Engineer: This site puts opposite demands side by side. Glu102 and Asp103 carry negative charge, Lys82 and Lys109 carry positive charge, and between them lie greasy residues: Phe36, Leu105, Leu106 and Ile107. A binder has to pair the charges without burying any unpaired, and still cover the grease. The target is a MarR family winged helix-turn-helix transcriptional regulator from Gammaproteobacteria, and the binder is an 80-residue minibinder.
Target sequence: MANNPELSLNEFIPYILSVLSNEISQNIASQYEQGFGIDLHQWRVMAILGEHSALSAVEVSHKTAMDKVAVSRAVKKLLAQKLVVREISEFDKRRSILSLSEDGLLIYKQVVPLAKSYETKLLQTFNKTELKQLTKLLQKLKNANDKLIAHTD
Starting binder sequence: DDEADRRELLRQFLEAILDLSDRVQEAVPPDDDDAVTLRIVRRRLERIRRAGRFDDRDIRIMAIAFRFLLRLRRQLRRRR

The two are predicted to dock like this:
């Protein structure tokens, strides 16, 4: 009954990664959305700000790999909830800097262990060697993609 | 009135959370990552107590603090 497909998605690495990442992200989000009142996009912004302290919206967009509209919407919600603060840069008054508020930091510190606990359960069937290889191969794939982007222009 | 009653119940809950935080603080090692978080939580709870407004943000933080303290207490009991 099947047409003769030119692409088998279950063997296409980009599709496999996309689906897996989305499923894992949604499963982690189920641990914090109701209890903390933040969605997946808001958490991604908070996670980057928790790691890097203070960033512009452009830097957040780059580090989260979210498009600018999604970042803007998430930041707007976070500002309204007072989980993020925006300050004008001392060095460039046209550049605003985002950081976690005290309340945002508290939420960040509570969600991090939930995400890590899920990761631990997810990886419990891997041994130490397998985890090192997984990390190495994912980094190798990222580097290969980065090289292709640099050469296609 | 209903608003005053609500604030008094929230104040009583806040005092219970602060009491729990005192018990937990006694058991937390000073170099634990949770000790830093506990200090931040306690400072924020004291501000809520001082202001006495109990707006939606305050209530949200109280709920988060309570869950954190219960989790931390459970972890400390397991360490024995």
């Amino acid at each position: 009954m099947a047409n003769n497909p030119e692409l088998s998605l279950n063997e296409f690495i980009p599709y496999i990664l996309s689906v897996l990442s989305n499923e894992i992200s949604q499963n982690i989000a189920s641990q914090y959305e109701q209890g903390f009142g933040i969605d997946l996009h808001q958490w991604r912004v908070m996670a980057i700000l928790g790691e890097h302290s203070a960033l512009s919206a452009v830097e957040v967009s780059h580090k989260t790999a979210m498009d600018k509209v999604a970042v803007s919407r998430a930041v707007k919600k976070l500002l309204a909830q007072k989980l993020v603060v925006r300050e004008i840069s001392e060095f460039d008054k046209r550049r605003s800097i985002l950081s976690l508020s005290e309340d945002g930091l508290l939420i960040y510190k509570q969600v991090v262990p939930l995400a890590k606990s899920y990761e631990t359960k997810l990886l419990q069937t891997f041994n130490k060697t397998e985890l090192k290889q997984l990390t190495k191969l994912l980094q190798k794939l990222k580097n290969a993609n980065d090289k292709l982007i640099a050469h296609t222009d | 009135d209903d608003e005053a009653d609500r604030r008094e119940l929230l104040r009583q809950f806040l005092e219970a959370i602060l009491d729990l935080s005192d018990r937990v603080q006694e058991a937390v090692p000073p170099d634990d990552d949770d000790a830093v978080t506990l200090r931040i939580v306690r400072r924020r709870l004291e501000r809520i107590r001082r202001a006495g407004r109990f707006d939606d943000r305050d209530i949200r933080i109280m709920a988060i603090a309570f869950r954190f303290l219960l989790r931390l207490r459970r972890q400390l009991r397991r360490r024995r």
How does the starting binder meet the site?

Analyst: With two helices. On helix 2, Arg43 and Arg47 pair with the target's Glu102, Arg44 pairs with Asp103, and Val41 lies on Leu106. On helix 3, Ile61 and Ile64 cover grease, while Arg57 sits close to Lys82, a like charge. All of this, poses and outcomes alike, is calculated rather than measured, so whether any of these designs really binds is unknown.

Engineer: The first design combines p.Ile61Phe, p.Ile64Leu and p.Arg67Gly, all on helix 3. What did the old residues do?

Analyst: Ile61 touches Asp103 and Leu106, Ile64 touches Phe36 and Ile107, and Arg67 only grazes Gly35 and Phe36. The new design is predicted to bind much more tightly and becomes the running best. The binder shifts in its modelled pose. Phe61 now rests on Glu102 and Leu106, and Leu64 reaches Phe36, Asp103, Leu106 and Ile107, with its backbone hydrogen-bonded to Gln110. Asp34 gains a salt bridge with Lys109, Arg44 adds one with Glu102, and the Arg60 side chain bonds to the backbone of Gln81. Fuller greasy contact probably helps, but the three substitutions can't be separated.

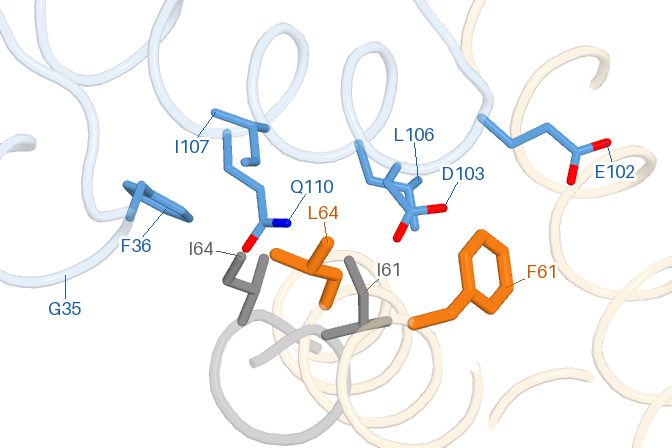
Close-up of p.Ile61Phe and p.Ile64Leu, with old side chains gray, new ones orange and target residues blue, including Phe36, Glu102, Asp103, Leu106 and Ile107. The close-ups each come from a single predicted structure, whose polar contacts are dashed; the discussion ignores those that don't recur across predictions.

Engineer: Next, p.Thr37Ile and p.Arg44His on helix 2, with p.Gly67Asn and p.Gln75Met on helix 3.

Analyst: In the running best, Thr37 touches Leu105 and Lys109, Arg44 bridges to both Glu102 and Asp103, Gly67 brushes Gln110, and Gln75 has no steady contact. This design is predicted to bind much more weakly, so the running best stays. Ile37 keeps only Lys109, and His44 keeps only a hydrogen bond to Glu102. Losing arginine's full positive charge between two acids is a likely cause, though four changes came together.

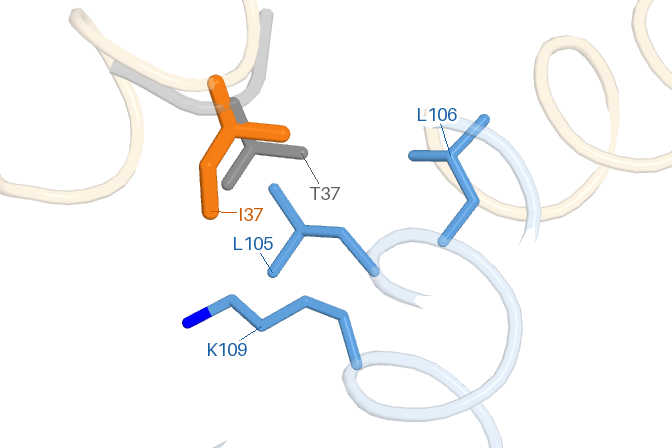
Close-up of p.Thr37Ile, with target residues Leu105, Leu106 and Lys109.

Engineer: What about p.Asp34Glu on helix 2 with p.Leu64Val and p.Phe68Gln on helix 3?

Analyst: Asp34 pairs with Lys109. Leu64 covers Phe36, Asp103, Leu106 and Ile107, and Phe68 covers Leu106, Lys109 and Gln110; both also bond to Gln110 through their backbones. The design is predicted to bind much more weakly and is set aside. Its modelled pose is too uncertain to read new contacts from. Swapping an aromatic ring for a polar chain at 68 may contribute, but nothing here isolates it.

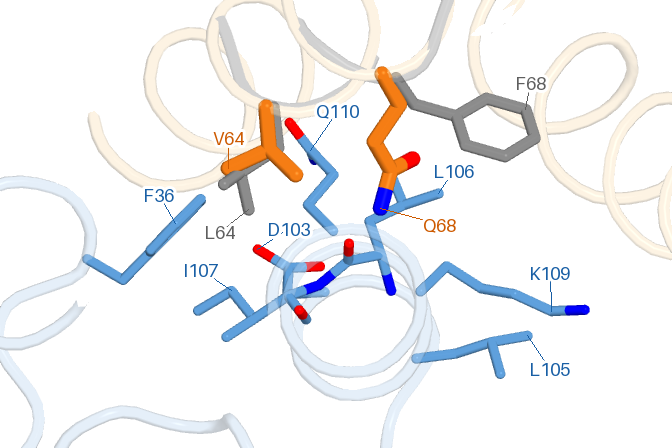
Close-up of p.Leu64Val and p.Phe68Gln, the variant laid onto the earlier design's pose, with target residues including Phe36, Leu106, Lys109 and Gln110.

Engineer: Then p.Asp34Glu again, now with p.Ala65Asp, p.Phe68Leu and p.Arg71Glu on helix 3.

Analyst: Asp34 and Phe68 have the roles just described. Ala65 grazes Leu106, and Arg71 lies against Pro113. Again the prediction is much weaker binding, and the running best holds. The model doesn't settle on a trustworthy pose. One plausible factor is the new negative charge at 65, next to greasy Leu106, but the blame can't be assigned.

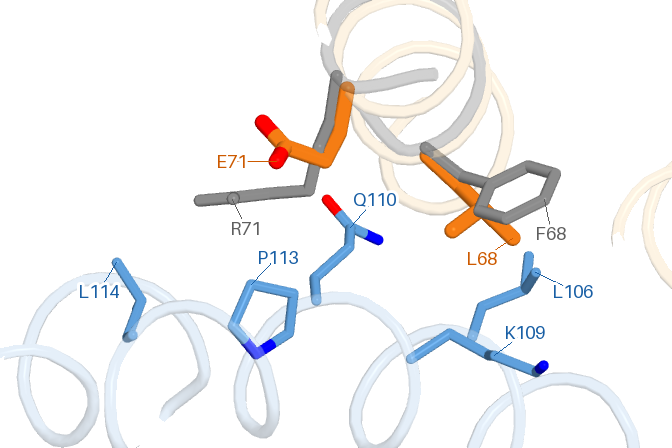
Close-up of p.Phe68Leu and p.Arg71Glu, the variant laid onto the earlier design's pose, with target residues including Leu106, Lys109, Gln110 and Pro113.

Engineer: Now a single substitution on helix 2, p.Ile40His. What is Ile40 doing?

Analyst: It lies against Glu102. With histidine there, the design is predicted to bind much more weakly, and isoleucine stays. His40 makes only slight contact with Glu102. Because nothing else changed, the loss belongs to this position; the likely reason is that a polar ring replaces a compact greasy side chain.

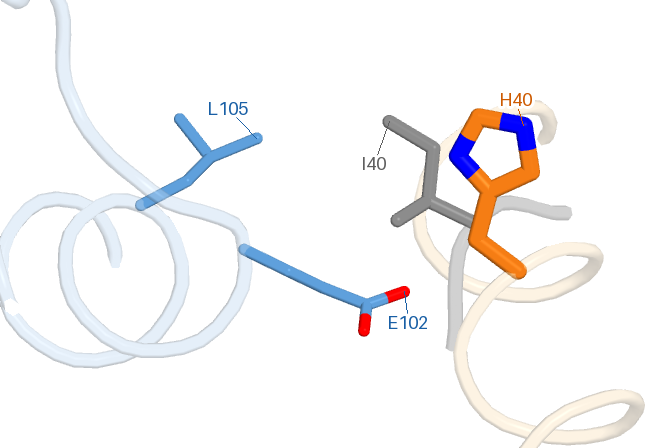
Close-up of p.Ile40His, with target residues Glu102 and Leu105.

Engineer: Next come p.Arg44Asn on helix 2 and p.Arg57Leu, p.Leu64Glu and p.Arg71Met on helix 3.

Analyst: Arg44 bridges to Glu102 and Asp103. Arg57 lies on Lys82 and pairs with Asp103, Leu64 sits in the greasy patch, and Arg71 touches Pro113. This one too is predicted to bind much more weakly, and it isn't carried forward. No reliable contacts can be given for the new residues. Glu64 would put a negative charge among greasy residues and near Asp103, a likely penalty, though one of several possible.

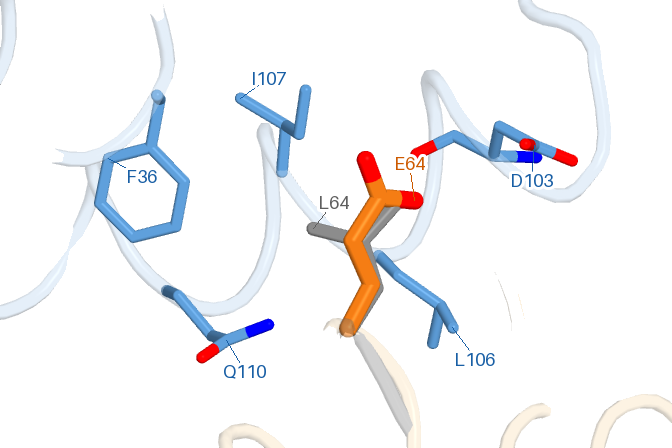
Close-up of p.Leu64Glu, the variant laid onto the earlier design's pose, with target residues Phe36, Asp103, Leu106, Ile107 and Gln110.

Engineer: And p.Arg44Thr with p.Arg57Glu and p.Phe61Tyr?

Analyst: The two arginines act as before, and Phe61 rests on Glu102 and Leu106. The design is predicted to bind much more weakly, leaving the running best in place. The pose is again unclear. Thr44 has no charge to offer the two acids, which probably matters; the shares of Glu57 and Tyr61 remain unknown.

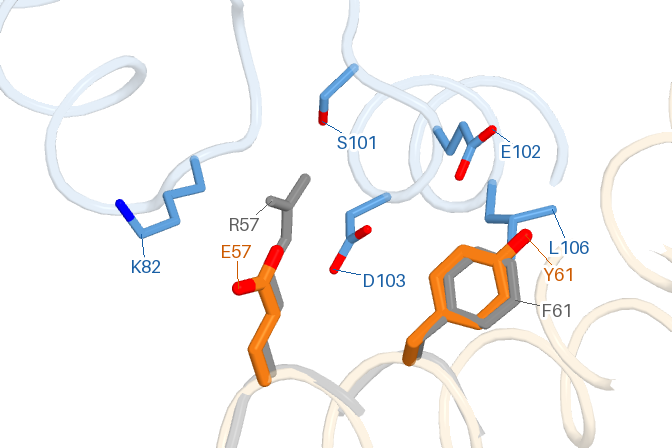
Close-up of p.Arg57Glu and p.Phe61Tyr, the variant laid onto the earlier design's pose, with target residues including Lys82, Glu102, Asp103 and Leu106.

Engineer: Can position 44 be seen by itself? The next design is p.Arg44Leu alone.

Analyst: It can, and the starting point is the same pair of salt bridges, to Glu102 and Asp103. With leucine the design is predicted to bind much more weakly, so arginine stays. The model gives no dependable new contacts, but the change is isolated. Leucine can't pair with either acid, and that is the simplest explanation.

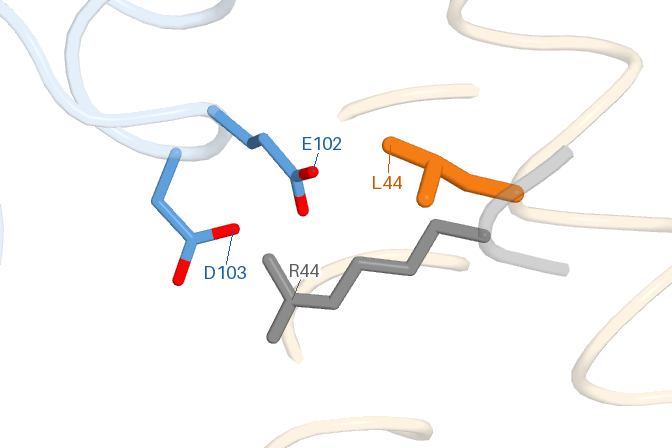
Close-up of p.Arg44Leu, with target residues Glu102 and Asp103.

Engineer: Here is one away from the interface: p.Ser21Asn on helix 1.

Analyst: Ser21 has no steady contact with the target. Even so, the design is predicted to bind more tightly, and it becomes the running best. Asn21 doesn't touch the target either. The only gain noted is that Arg44 now also packs against Glu102. The contacts don't explain how a change at 21 would bring that about.

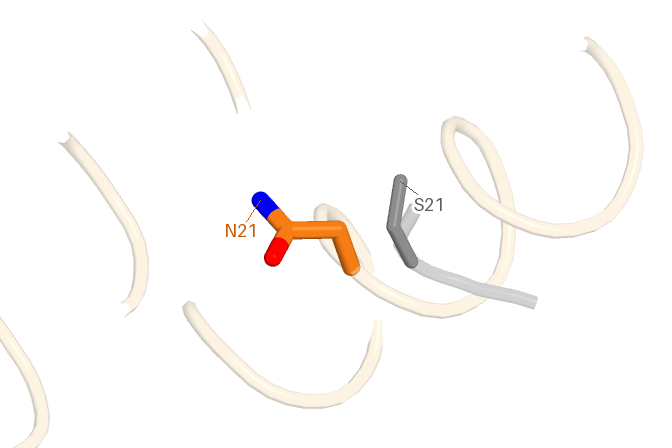
Close-up of p.Ser21Asn, with no target residue close enough to be drawn.

Engineer: On top of that, p.Asp33Ser on helix 2 and p.Arg57Asp, p.Phe68Tyr and p.Arg71Ser on helix 3.

Analyst: Asp33 barely reaches Lys109. Arg57 pairs with Asp103 but crowds the like-charged Lys82, Phe68 covers Leu106, Lys109 and Gln110, and Arg71 lies on Pro113. Together the four are predicted to bind more tightly, and this design becomes the running best. Ser33 hydrogen-bonds to Lys109, and Asp57 forms a salt bridge with Lys82. Tyr68 keeps all of Phe68's contacts. Ser71 only grazes Gln110 and Pro113, while Gln75 now covers Pro113; Arg44 loses its packing on Glu102 but keeps both salt bridges. Turning a like-charge clash at Lys82 into an attraction is a likely contributor, not a proven one.

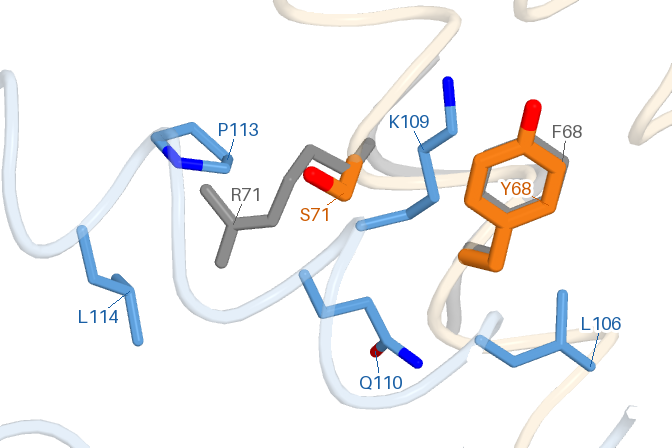
Close-up of p.Phe68Tyr and p.Arg71Ser, with target residues including Leu106, Lys109, Gln110 and Pro113.

Engineer: Next, p.Ile40Val and p.Arg47Asn on helix 2 with p.Arg60Ala on helix 3.

Analyst: Ile40 touches Glu102, and Arg47 pairs with it. Arg60 does more: it packs on and pairs with Asp103, and its side chain bonds to the backbone of Gln81. The design is predicted to bind much more weakly, and the running best stands. Val40 still touches Glu102, but Asn47 and Ala60 have no steady contact. Two lost positive charges facing acids probably account for much of it, in unknown proportion.

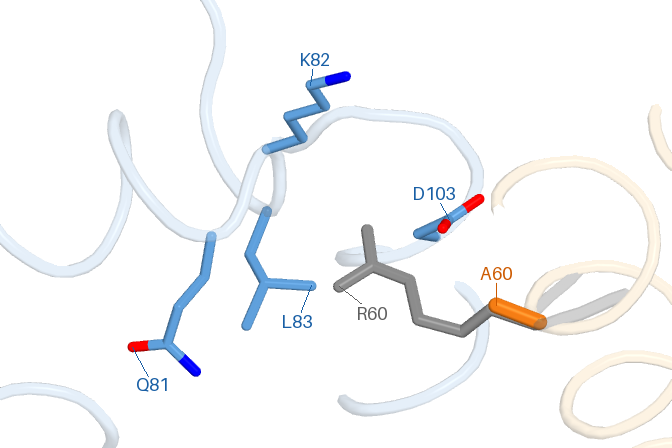
Close-up of p.Arg60Ala, with target residues Gln81, Lys82, Leu83 and Asp103.

Engineer: Then four on helix 3: p.Phe61Tyr, p.Leu64Met, p.Tyr68Thr and p.Gln75Tyr.

Analyst: Phe61 covers Glu102 and Leu106, Leu64 fills the patch around Phe36, Leu106 and Ile107, Tyr68 spans Leu106, Lys109 and Gln110, and Gln75 touches Pro113. The changed design is predicted to bind much more weakly and goes no further. Its contacts can't be read with confidence. Small Thr68 can't cover what an aromatic ring does, which may be part of the cause.

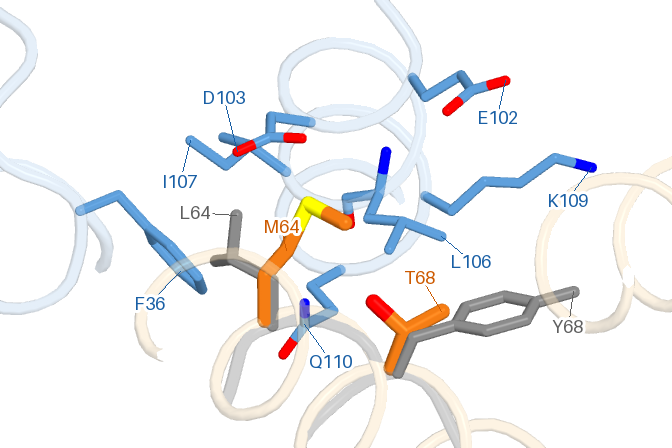
Close-up of p.Leu64Met and p.Tyr68Thr, the variant laid onto the earlier design's pose, with target residues including Phe36, Leu106, Ile107, Lys109 and Gln110.

Engineer: Also on helix 3: p.Asp57Glu, p.Arg60His, p.Gly67Asp and p.Tyr68Ile.

Analyst: Asp57 pairs with Lys82, Arg60 holds Asp103 and the Gln81 backbone, Gly67 brushes Gln110, and Tyr68 is as before. Much weaker binding is predicted, so none of the four is kept. The pose is poorly defined. Glu57 keeps its negative charge, so charge at 57 isn't the obvious culprit; His60, with less positive charge to offer Asp103, is a likelier one.

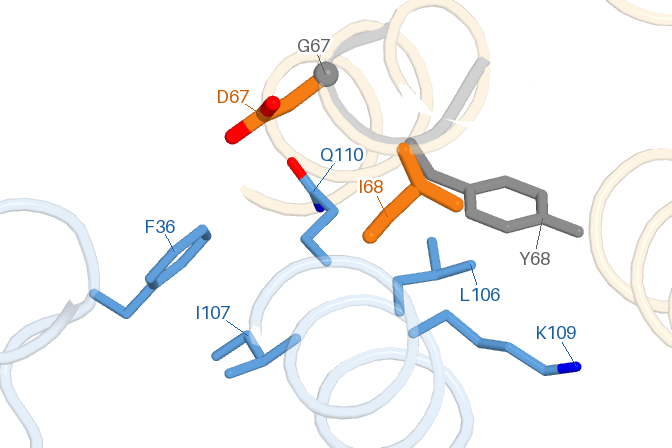
Close-up of p.Gly67Asp and p.Tyr68Ile, the variant laid onto the earlier design's pose, with target residues including Phe36, Leu106, Lys109 and Gln110.

Engineer: What if the charge at 44 is kept? This design has p.Arg44Lys, p.Gly67Asn and p.Tyr68Glu.

Analyst: Arg44 bridges to Glu102 and Asp103, Gly67 grazes Gln110, and Tyr68 covers Leu106, Lys109 and Gln110. The result is still predicted to bind much more weakly, and the running best is unchanged. No firm contacts emerge. Since Lys44 keeps the positive charge, the loss of the aromatic ring at 68 is a reasonable suspect, but lysine isn't cleared.

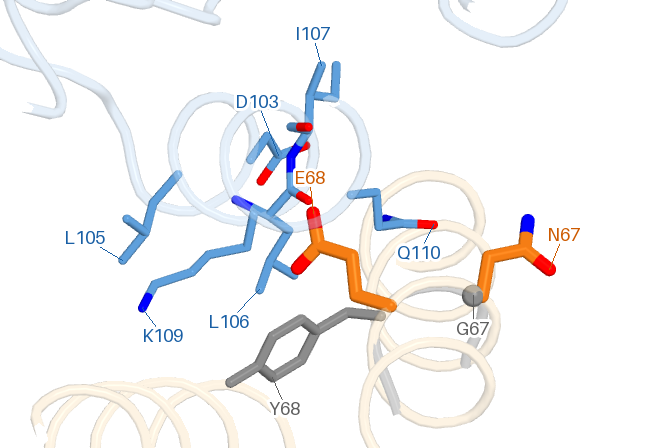
Close-up of p.Gly67Asn and p.Tyr68Glu, the variant laid onto the earlier design's pose, with target residues including Asp103, Leu106, Lys109 and Gln110.

Engineer: Next, p.Asp34Ala on helix 2 with p.Arg60His and p.Phe61Asn on helix 3.

Analyst: Asp34 pairs with Lys109, Arg60 with Asp103, and Phe61 lies on Glu102 and Leu106. The design is predicted to bind much more weakly and is dropped. The new contacts are unresolved. Ala34 leaves Lys109 without that charged partner, a plausible share of the loss.

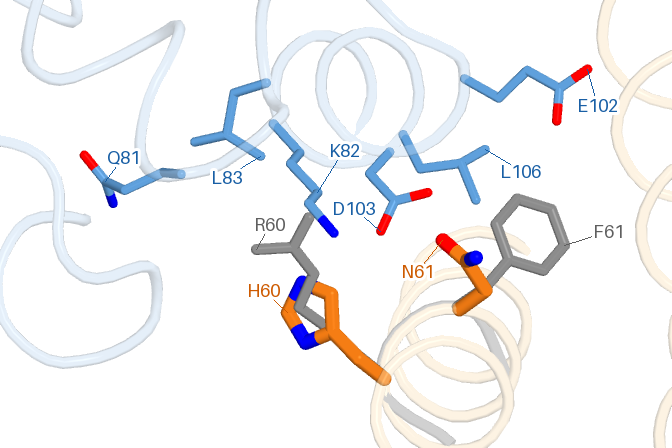
Close-up of p.Arg60His and p.Phe61Asn, the variant laid onto the earlier design's pose, with target residues including Gln81, Glu102, Asp103 and Leu106.

Engineer: And p.Asp34Lys with p.Arg44Ile and p.Phe61Leu?

Analyst: The same salt bridges at 34 and 44 are at stake, along with Phe61's cover of Glu102 and Leu106. Binding is predicted to be much weaker, and the running best remains. The pose can't be trusted in detail. Lys34 would set positive against positive at Lys109, and Ile44 can't pair with the acids; both probably hurt.

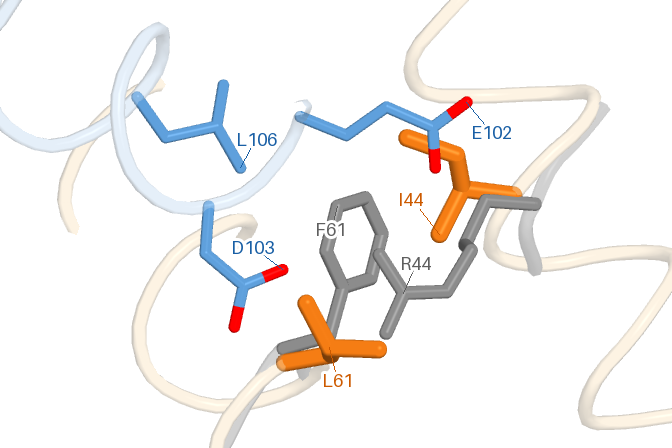
Close-up of p.Arg44Ile and p.Phe61Leu, the variant laid onto the earlier design's pose, with target residues Glu102, Asp103 and Leu106.

Engineer: Now p.Asp34Ser and p.Arg47Leu on helix 2, plus p.Phe61Leu and p.Leu64Asp on helix 3.

Analyst: Asp34 pairs with Lys109, Arg47 with Glu102, Phe61 covers Glu102 and Leu106, and Leu64 sits in the greasy patch. The four together are predicted to bind much more weakly and are not adopted. Where the new side chains settle is unclear. Asp64 would bring negative charge to greasy neighbors and to Asp103, a likely part of the problem.

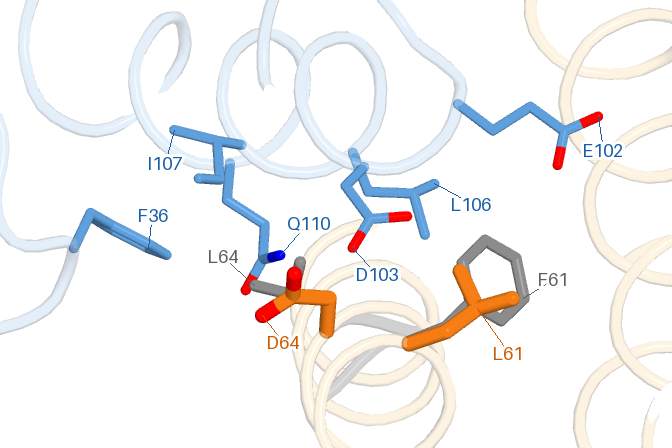
Close-up of p.Phe61Leu and p.Leu64Asp, the variant laid onto the earlier design's pose, with target residues including Phe36, Asp103, Leu106 and Ile107.

Engineer: And p.Asp22Glu, alone on helix 1?

Analyst: Asp22 has no steady contact with the target. The substitution is predicted to leave binding about the same, so the running best keeps Asp22. Glu22 doesn't reach the target either, and it carries the same charge, which fits the lack of change.

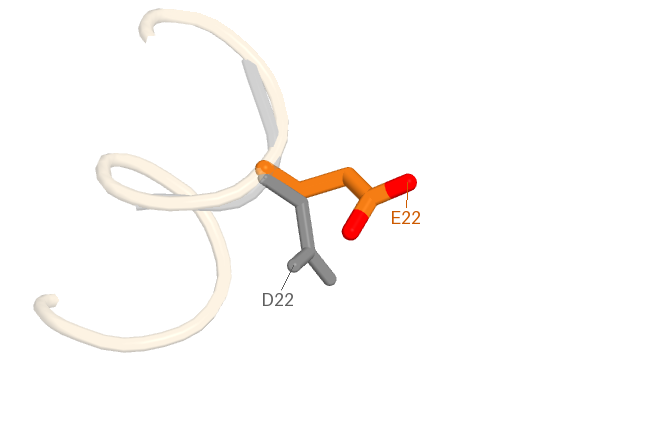
Close-up of p.Asp22Glu, with no target residue close enough to be drawn.

Engineer: So which design stands at the end?

Analyst: The one that took up Ser33, Asp57, Tyr68 and Ser71, on top of Asn21, Phe61, Leu64 and Gly67. It is predicted to bind much more tightly than the starting binder, and its modelled interface is confident.
Final binder sequence: DDEADRRELLRQFLEAILDLNDRVQEAVPPDDSDAVTLRIVRRRLERIRRAGRFDDDDIRFMALAFGYLLSLRRQLRRRR

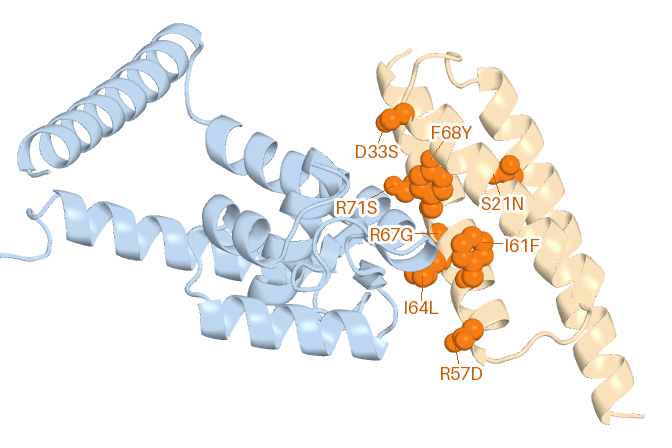
The whole final complex, target pale blue and binder pale orange, with the side chains that differ from the start shown as orange spheres.

Engineer: What does this target want from a binder?

Analyst: The predictions favor positive charge facing Glu102 and Asp103. Arginine at 44 has the best support, since leucine alone costs much of the predicted binding and no other replacement appears in a better design. Arginines at 47 and 60 look valuable too, but were only changed alongside others. Facing the lysines, the predictions favor negative charge: aspartate at 34 for Lys109 and at 57 for Lys82. Glutamate appeared at both positions only in weaker combinations, so it is doubtful rather than excluded.

For the greasy patch, they favor leucine at 64, phenylalanine at 61 and an aromatic ring at 68, where phenylalanine and tyrosine make the same contacts. Polar, charged or differently shaped replacements there all came in weaker mixtures, so their separate costs are unknown. Isoleucine at 40 is better supported, because histidine was tested alone. The things to avoid are an uncharged residue at 44, negative charge at 64, and a positive charge facing Lys109. Positions off the interface can still matter: Asn21 is predicted to help, for reasons the contacts don't show.